An antibody Fv against a Pseudomonas carbon storage regulator

The target is a carbon storage regulator from Pseudomonas, or possibly one domain of it. The site is mostly beta strand, with a little adjoining loop.

Target sequence: MMILLDPGSGLAVNPQDISTMRIDQVQSYEGVVLLLQIRMRTGEQLTISGHRDRPVSLLHKQLLEAK

Starting Fv: VH: EVQLVESGGGLVQPGGSLRLSCAASGFTVSRSRMNWVRQAPGKGLEWVGEIFPIFLSGTTHYAESVKGRFTISRDDSKNSLYLQMNSLKTEDTAVYYCARFPLLLLSPMTEEENKSPWGQGTTVTVSS VL: DIVMTQTPLSLSVTPGQPASISCKSSQSLLFSDGRSILNWVLQKPGQSPQRLIYEASKRDSGVPDRFSGSGSGTDFTLKISRVEAEDVGVYYCMQTLRLPTFGQGTKLEIK

Folding the sequences together gives this model.
């Protein structure tokens, strides 16, 4: 079952193919941005910033629960 | 391995335009803080501009000396960075480098996230 | 913009002797976690720039341990404990906390 990571681009993943996840903070000039860092079993690195309808922490929890 | 290769430099008249390219291998341009830096003959390094990763909205910033004349873009399918230079002046004569500068992460960076490669440079000469 | 000021602008050193380069920033380079976002970059003759030191004091991979960086906030120093012929070139401090800016460069020569 695919879970949508980014509504704008339509990027979606199968949670069973995720190897690791972590939340990072990155400093931009306008403030701190929360990131969800995802490493796929293939080795591919995906990085998602939060959006108004789904903060990074909620997406992280959703992916954990879907495994 | 990790590599940046600039191209597109040449001789151009004042008021002309030129587009520089920077091809990256070994890392993903769209996930990186990419920069253009130039060096006029016999002078020091001068930052020209930057483009932030897609996940930071791809925001661009420019040095005041080039603002309004230069535009940074990228092509994700080609893993490449571009510098469009318009209304060129003789003062824009320089070697142009592309470079990656690390993001400011609050957690420890991996070795890959910390790499800061520079290309070999491409020469732009603006003269009558 | 954060102004970076290097001293000296030119340095002539006998082989085997130490060298020291100072860099001062017009604003603090401290990040929220206490790191100073200050880099030292070397451009050897005829070559492109390469980073030597990041976060004020951390050496990049492959950089000899005779290079050391120190300082925090606004005052930084690059030291070369024993200068070798291959160390000739121009040394720049550069900050990337905000819009990137470079010092004027310090040209190191062997006398």
């Amino acid at each position: 079952m695919m879970i949508l990571l980014d509504p704008g681009s339509g990027l979606a993943v199968n949670p069973q193919d995720i190897s690791t996840m972590r939340i990072d903070q990155v400093q931009s000039y306008e403030g701190v941005v929360l990131l969800l860092q995802i490493r796929m079993r293939t080795g591919e690195q995906l990085t998602i910033s939060g959006h108004r309808d789904r903060p990074v922490s909620l997406l992280h929890k959703q992916l954990l629960e879907a495994k | 391995e990790v590599q940046l290769v600039e191209s597109g430099g040449g001789l151009v008249q004042p008021g002309g335009s030129l587009r520089l390219s920077c091809a990256a291998s070994g890392f993903t341009v769209s996930r990186s803080r990419m920069n253009w830096v130039r060096q006029a003959p016999g002078k020091g390094l001068e930052w020209v501009g930057e483009i932030f990763p897609i996940f930071l909205s791809g925001t661009t910033h420019y040095a005041e000396s080039v603002k309004g004349r230069f535009t940074i873009s990228r092509d994700d399918s080609k893993n490449s960075l571009y510098l469009q230079m318009n209304s060129l002046k003789t003062e824009d004569t320089a070697v142009y480098y592309c470079a990656r500068f690390p993001l400011l992460l609050l957690s420890p960076m991996t070795e890959e996230e910390n790499k800061s490669p520079w290309g070999q440079g491409t020469t732009v000469t603006v003269s009558s | 913009d954060i102004v970076m000021t290097q001293t000296p602008l030119s340095l002539s050193v006998t082989p085997g002797q130490p060298a020291s380069i100072s860099c001062k920033s017009s604003q603090s380079l401290l990040f929220s976690d206490g790191r100073s976002i200050l880099n030292w970059v070397l451009q050897k003759p005829g070559q492109s720039p390469q980073r030597l030191i990041y976060e004020a004091s951390k050496r990049d991979s492959g950089v000899p341990d005779r290079f050391s960086g120190s300082g925090s906030g606004t005052d930084f120093t690059l030291k070369i404990s024993r200068v070798e012929a291959e160390d000739v070139g121009v040394y720049y401090c550069m900050q990337t906390l905000r819009l990137p800016t470079f010092g004027q460069g310090t040209k190191l020569e062997i006398k």

Structures and binding effects here are all computed, and none has been measured. Numbering is sequential along each chain. HC and LC mark the antibody's heavy and light chains, and unmarked residues are the target's.

At the start, CDR-H3 pairs with the backbone of Gln25 and Gln27 and passes close to Arg22 and Asp24. Both chains surround Tyr29, in a loop, while CDR-H1 and CDR-H2 reach across to Leu35, Gln45 and Thr47. Each round is compared with the baseline, the best design so far.

Round 1 tries HC F52L in CDR-H2, where the phenylalanine rests against Tyr29. Predicted affinity is lower. The leucine makes no lasting contact, probably because it lacks the reach and flat face of a ring.

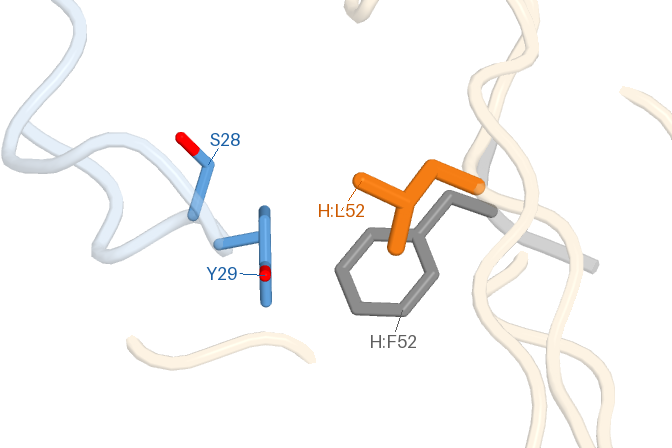
HC F52L beside target Ser28 and Tyr29, with the old side chain gray, the new one orange and the target's residues blue. Only one of the repeated predictions is pictured each time, with dashes for its possible hydrogen bonds; the discussion ignores those that don't recur across predictions.

Round 2 combines HC F55L and HC L104W. The phenylalanine, in CDR-H2, covers Leu35 and Thr47, and its backbone hydrogen-bonds to Ser49. The CDR-H3 leucine lies against Gln27 and pairs with its backbone. The variant is far less likely to bind, by the model. It cannot be placed reliably on the target, so the contacts cannot tell us which swap is responsible.

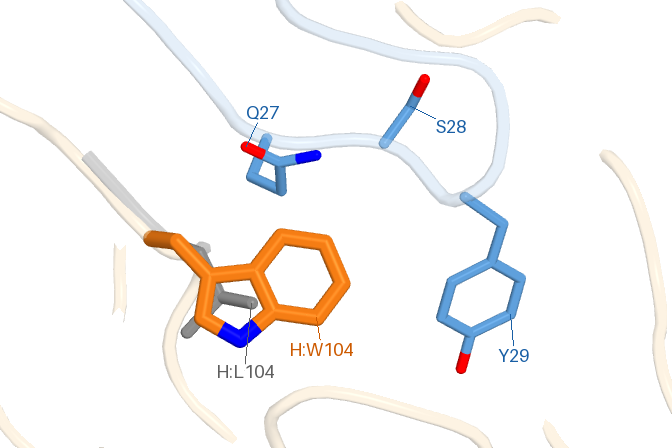
HC L104W with target Gln27, Ser28 and Tyr29.

Round 3 makes HC L56Y in CDR-H2 and HC L105Q in CDR-H3. Both leucines touch Val26, and the first also meets Val33. Computed binding goes down. The binding mode is again uncertain, though a valine patch plausibly prefers leucines to bulkier or more polar groups.

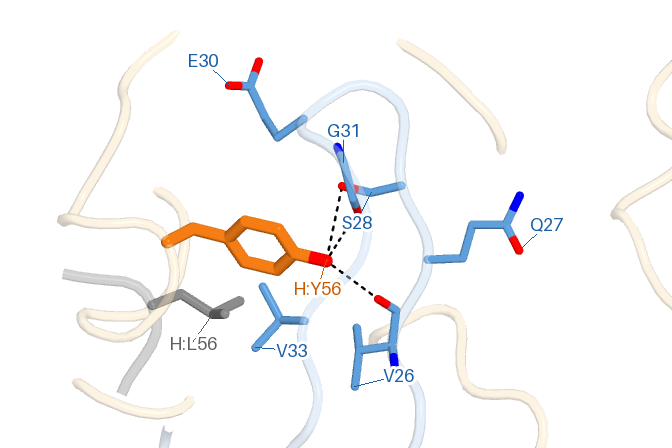
HC L56Y with target residues including Val26, Ser28 and Val33.

Round 4 turns to CDR-L3 with LC R98H, where the arginine's backbone hydrogen-bonds to Tyr29. The swap is predicted to be harmless, and the baseline stays. Histidine keeps the bond, as one might expect of a main-chain contact.

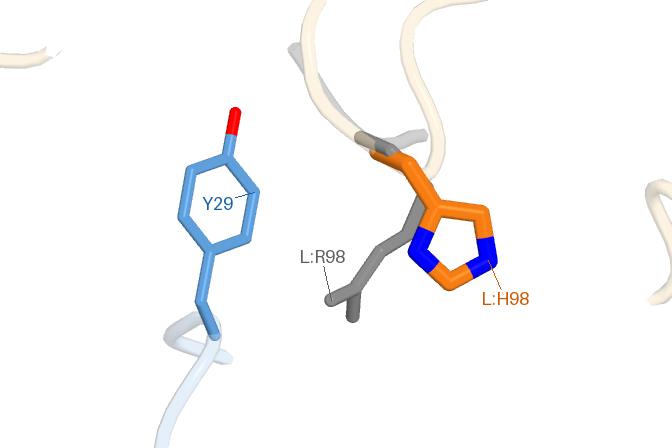
LC R98H beside target Tyr29.

Round 5 pairs HC R31K in CDR-H1 with HC S107N in CDR-H3. The arginine leans on Gln45 and hydrogen-bonds to Thr47, and the serine bonds to Asp24. The pair comes out about level in the prediction and is not kept. Lysine only grazes the arginine's partners, while asparagine sits against Asp24 and bonds to the Gln25 backbone. A loss and a gain may cancel, or both may be small.

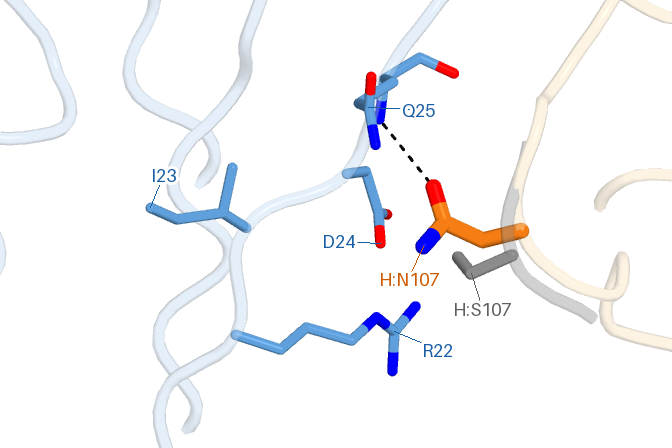
HC S107N along target Arg22 to Gln25.

Round 6 brings HC F52W and HC L106G. The phenylalanine touches only Tyr29, and the CDR-H3 leucine meets Gln25 through both packing and backbone pairing. Predicted affinity is higher, and both swaps enter the baseline. Tryptophan spreads over Gln27, Ser28 and Tyr29, while glycine keeps only the backbone bond. The broader ring is an appealing explanation, but this round cannot separate the two.

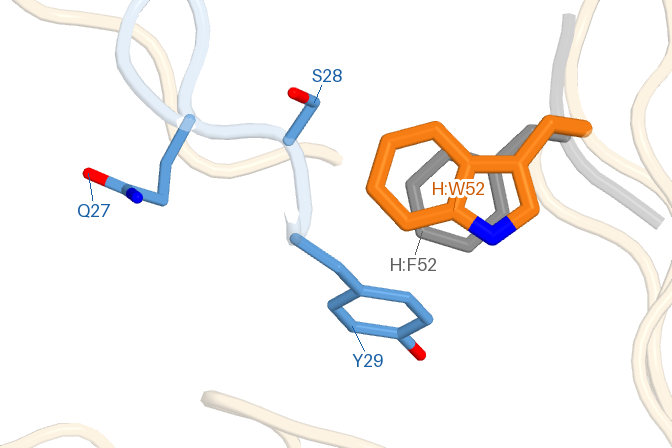
HC F52W with target Gln27, Ser28 and Tyr29.

Round 7 applies HC W52L to the ring that spans Gln27 to Tyr29. The swap is predicted to be harmful. Leucine again finds no stable partner, and LC Leu99 loses its backbone bond to Tyr29. Leucine has now trailed both aromatics, suggesting that this spot needs a ring.

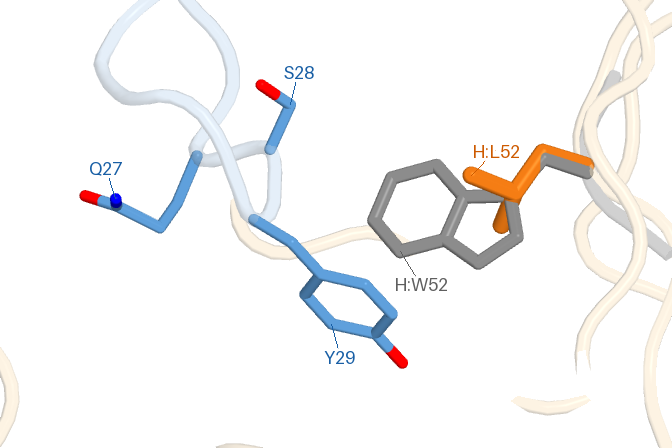
HC W52L with target Gln27, Ser28 and Tyr29.

Round 8 tries HC W52F with HC S107N, replacing that same tryptophan and a serine that now bonds to Asp24 through backbone and side chain. The variant comes out behind in the prediction. Asparagine keeps both bonds, but phenylalanine reaches only Tyr29. Since asparagine seemed tolerated in round 5, the smaller ring is the likelier cause.

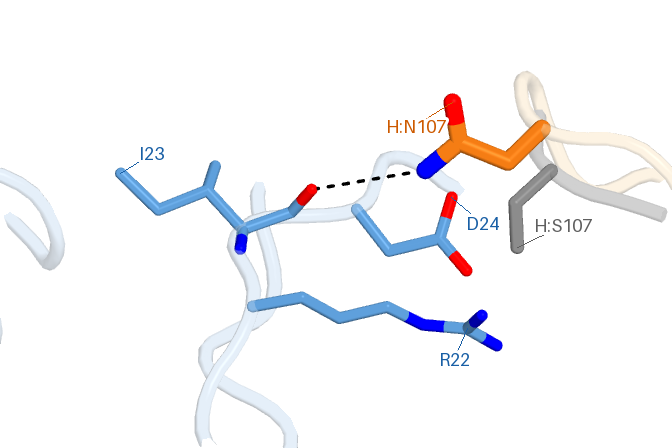
HC S107N with target Arg22, Ile23 and Asp24.

Round 9 makes LC R98Y and LC L99I. Both old residues press against Tyr29 and bond to it through their backbones, and the arginine also bonds to its main chain. Computed binding is about unchanged, so the baseline stands. Both new residues keep their own backbone bonds and isoleucine keeps the packing, so the arginine's extra contacts appear dispensable.

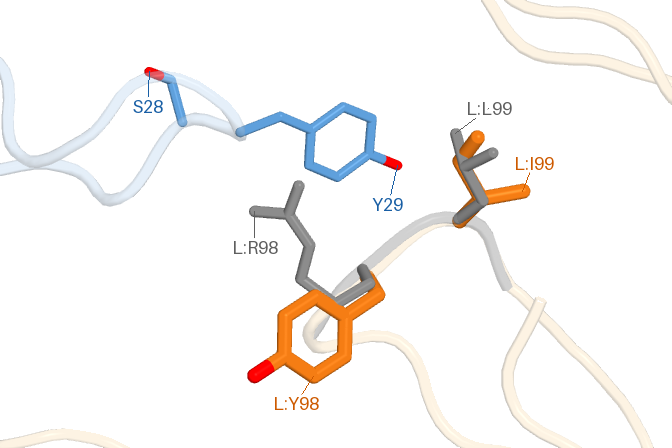
LC R98Y and LC L99I beside target Ser28 and Tyr29.

Round 10 is HC S107R, at the serine hydrogen-bonded to Asp24. The swap is predicted to be helpful and joins the baseline. Arginine forms a salt bridge with Asp24, which apparently outweighs the cost of approaching the positive Arg22.

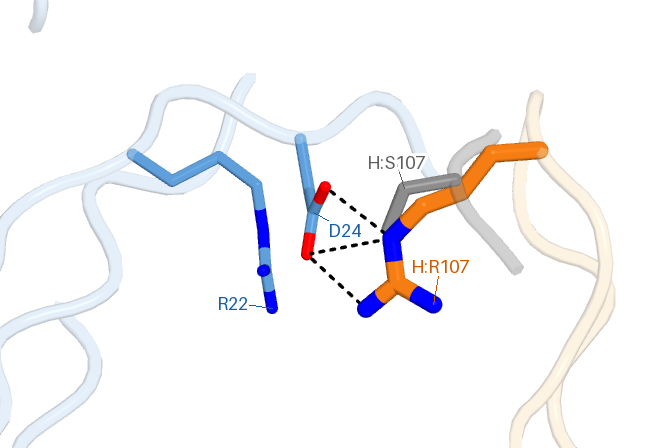
HC S107R with target Arg22 and Asp24.

Round 11 tests LC R98P, where the arginine in this baseline holds Tyr29 only through its backbone. Predicted affinity is much the same, and the arginine is retained. Even proline preserves the bond, presumably through its carbonyl, since it has no amide hydrogen to donate.

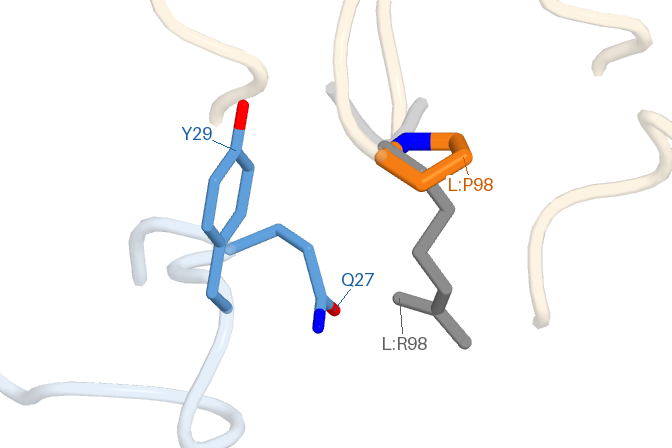
LC R98P with target Gln27 and Tyr29.

Round 12, HC R107D, reverses the charge of the residue that pairs with Asp24 and lies near Arg22. Computed binding goes down. The aspartate bridges to Arg22 instead, but sits directly against the negative Asp24. Of the two target charges, Asp24 seems the one to complement from here.

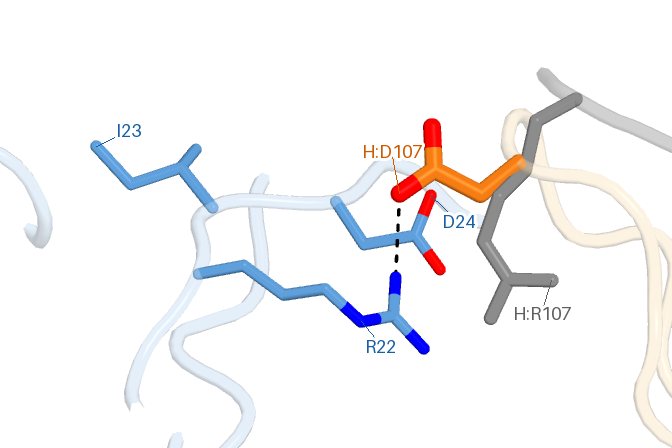
HC R107D with target Arg22, Ile23 and Asp24.

Round 13 combines HC R31F and HC E50Y. The arginine contacts Gln45 and Thr47, and the CDR-H2 glutamate touches and hydrogen-bonds to Tyr29. The variant is less likely to bind, by the model. The new rings merely brush Gln45 and Tyr29, respectively, and Tyr29 also loses its bonds to HC Arg33, LC Arg98 and LC Leu99. Disruption of that polar network could explain the drop, though neither swap is tested alone.

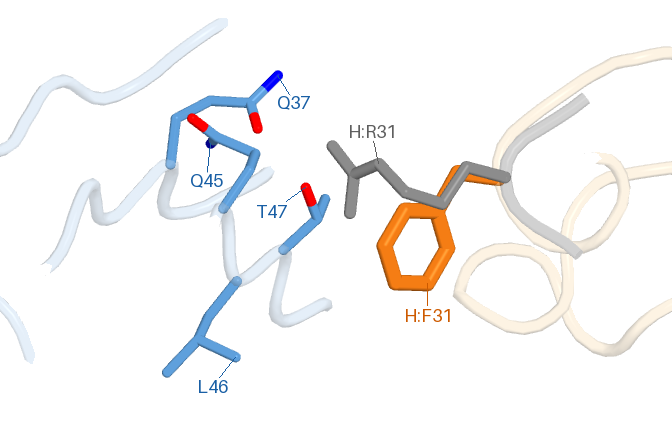
HC R31F with target Gln37, Gln45, Leu46 and Thr47.

Round 14 makes HC G106L and LC F31L. The glycine pairs with the Gln25 backbone, and the CDR-L1 phenylalanine rests on Gln27. This combination comes out ahead in the prediction and becomes the baseline. The restored HC Leu106 keeps the pairing and adds packing against Gln25 and Val32, while LC Leu31 still meets Gln27. HC Leu103 lets go of Val26. The added nonpolar contact may be what helps, but either swap could contribute.

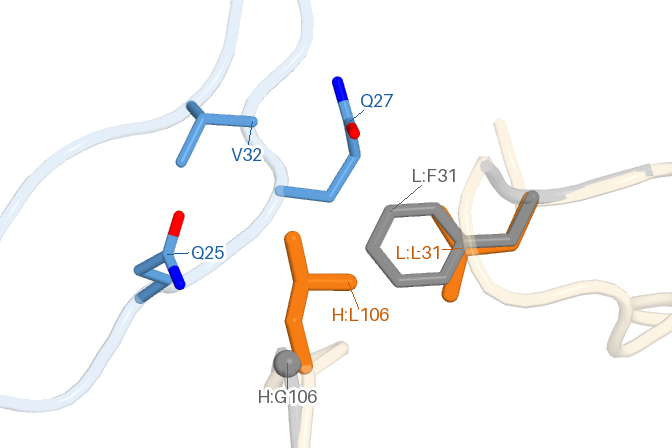
HC G106L and LC F31L with target Gln25, Gln27 and Val32.

Round 15 tries HC R107N with LC R98K. The first arginine lies against Arg22 and Asp24, bridging to the latter, and the second again has packing and hydrogen bonds with Tyr29. Predicted affinity is lower. Asparagine touches Asp24 and hydrogen-bonds to it and to the Gln25 backbone, while lysine keeps only its backbone bond. Given the tolerance at LC position 98, the lost salt bridge is the main suspect.

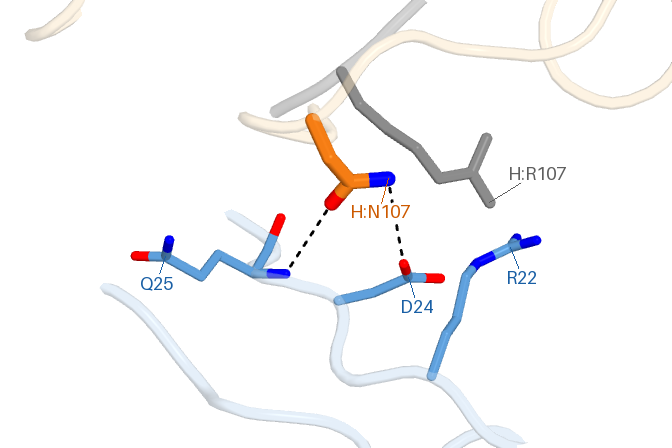
HC R107N with target Arg22, Asp24 and Gln25.

Round 16 pairs LC R98F with LC P100W in CDR-L3. The arginine is bonded to and nestled against Tyr29, which the proline hardly reaches. Computed binding goes down sharply. No trustworthy arrangement of the complex emerges, so contacts offer no explanation. Since LC position 98 has accepted other rings, replacing the proline with a bulky tryptophan may distort the loop.

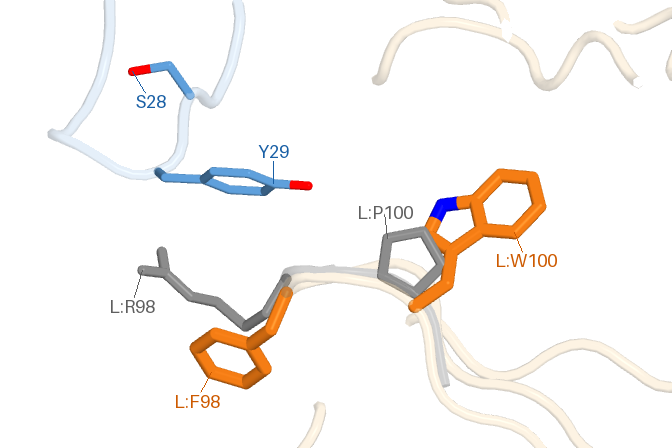
LC R98F and LC P100W, laid onto the earlier design's pose, with target Ser28 and Tyr29.

The best design is the one from round 14, with predicted affinity far higher than the start and a confidently modelled interface. It carries HC F52W, HC S107R and LC F31L, with HC position 106 back at leucine.

Final Fv: VH: EVQLVESGGGLVQPGGSLRLSCAASGFTVSRSRMNWVRQAPGKGLEWVGEIWPIFLSGTTHYAESVKGRFTISRDDSKNSLYLQMNSLKTEDTAVYYCARFPLLLLRPMTEEENKSPWGQGTTVTVSS VL: DIVMTQTPLSLSVTPGQPASISCKSSQSLLLSDGRSILNWVLQKPGQSPQRLIYEASKRDSGVPDRFSGSGSGTDFTLKISRVEAEDVGVYYCMQTLRLPTFGQGTKLEIK

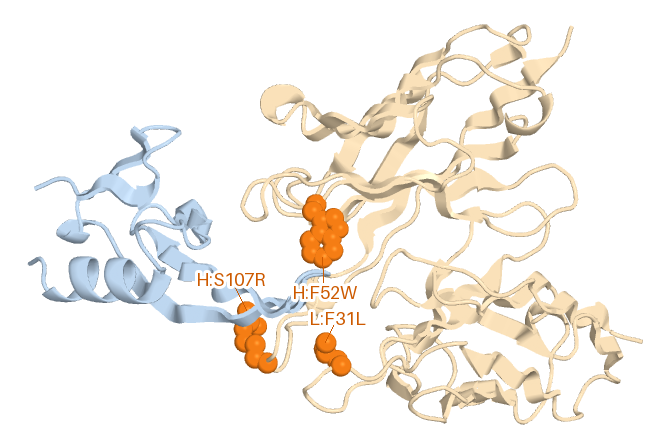
The whole final complex, with the target pale blue, the binder pale orange and side chains that differ from the start as orange spheres.

The predictions favor a broad aromatic at HC position 52, with tryptophan covering Ser28 and Tyr29, and an arginine at HC position 107 to pair with Asp24. They also favor keeping HC Leu104 and HC Leu106 paired with the target strand, and HC Arg33 and HC Glu50 bonded to Tyr29. HC Phe55, HC Leu56 and HC Leu105 supply nonpolar cover for Leu35, Val33 and Val26, and LC Leu31 suits Gln27, although the evidence for these comes from paired swaps. LC position 98 seems to work through its backbone and accepts varied side chains.

The predictions argue against leucine at HC position 52 and a negative charge at HC position 107. Less certainly, they disfavor a polar residue over Val26 and large rings at HC positions 31, 50, 56 and 104 or LC position 100.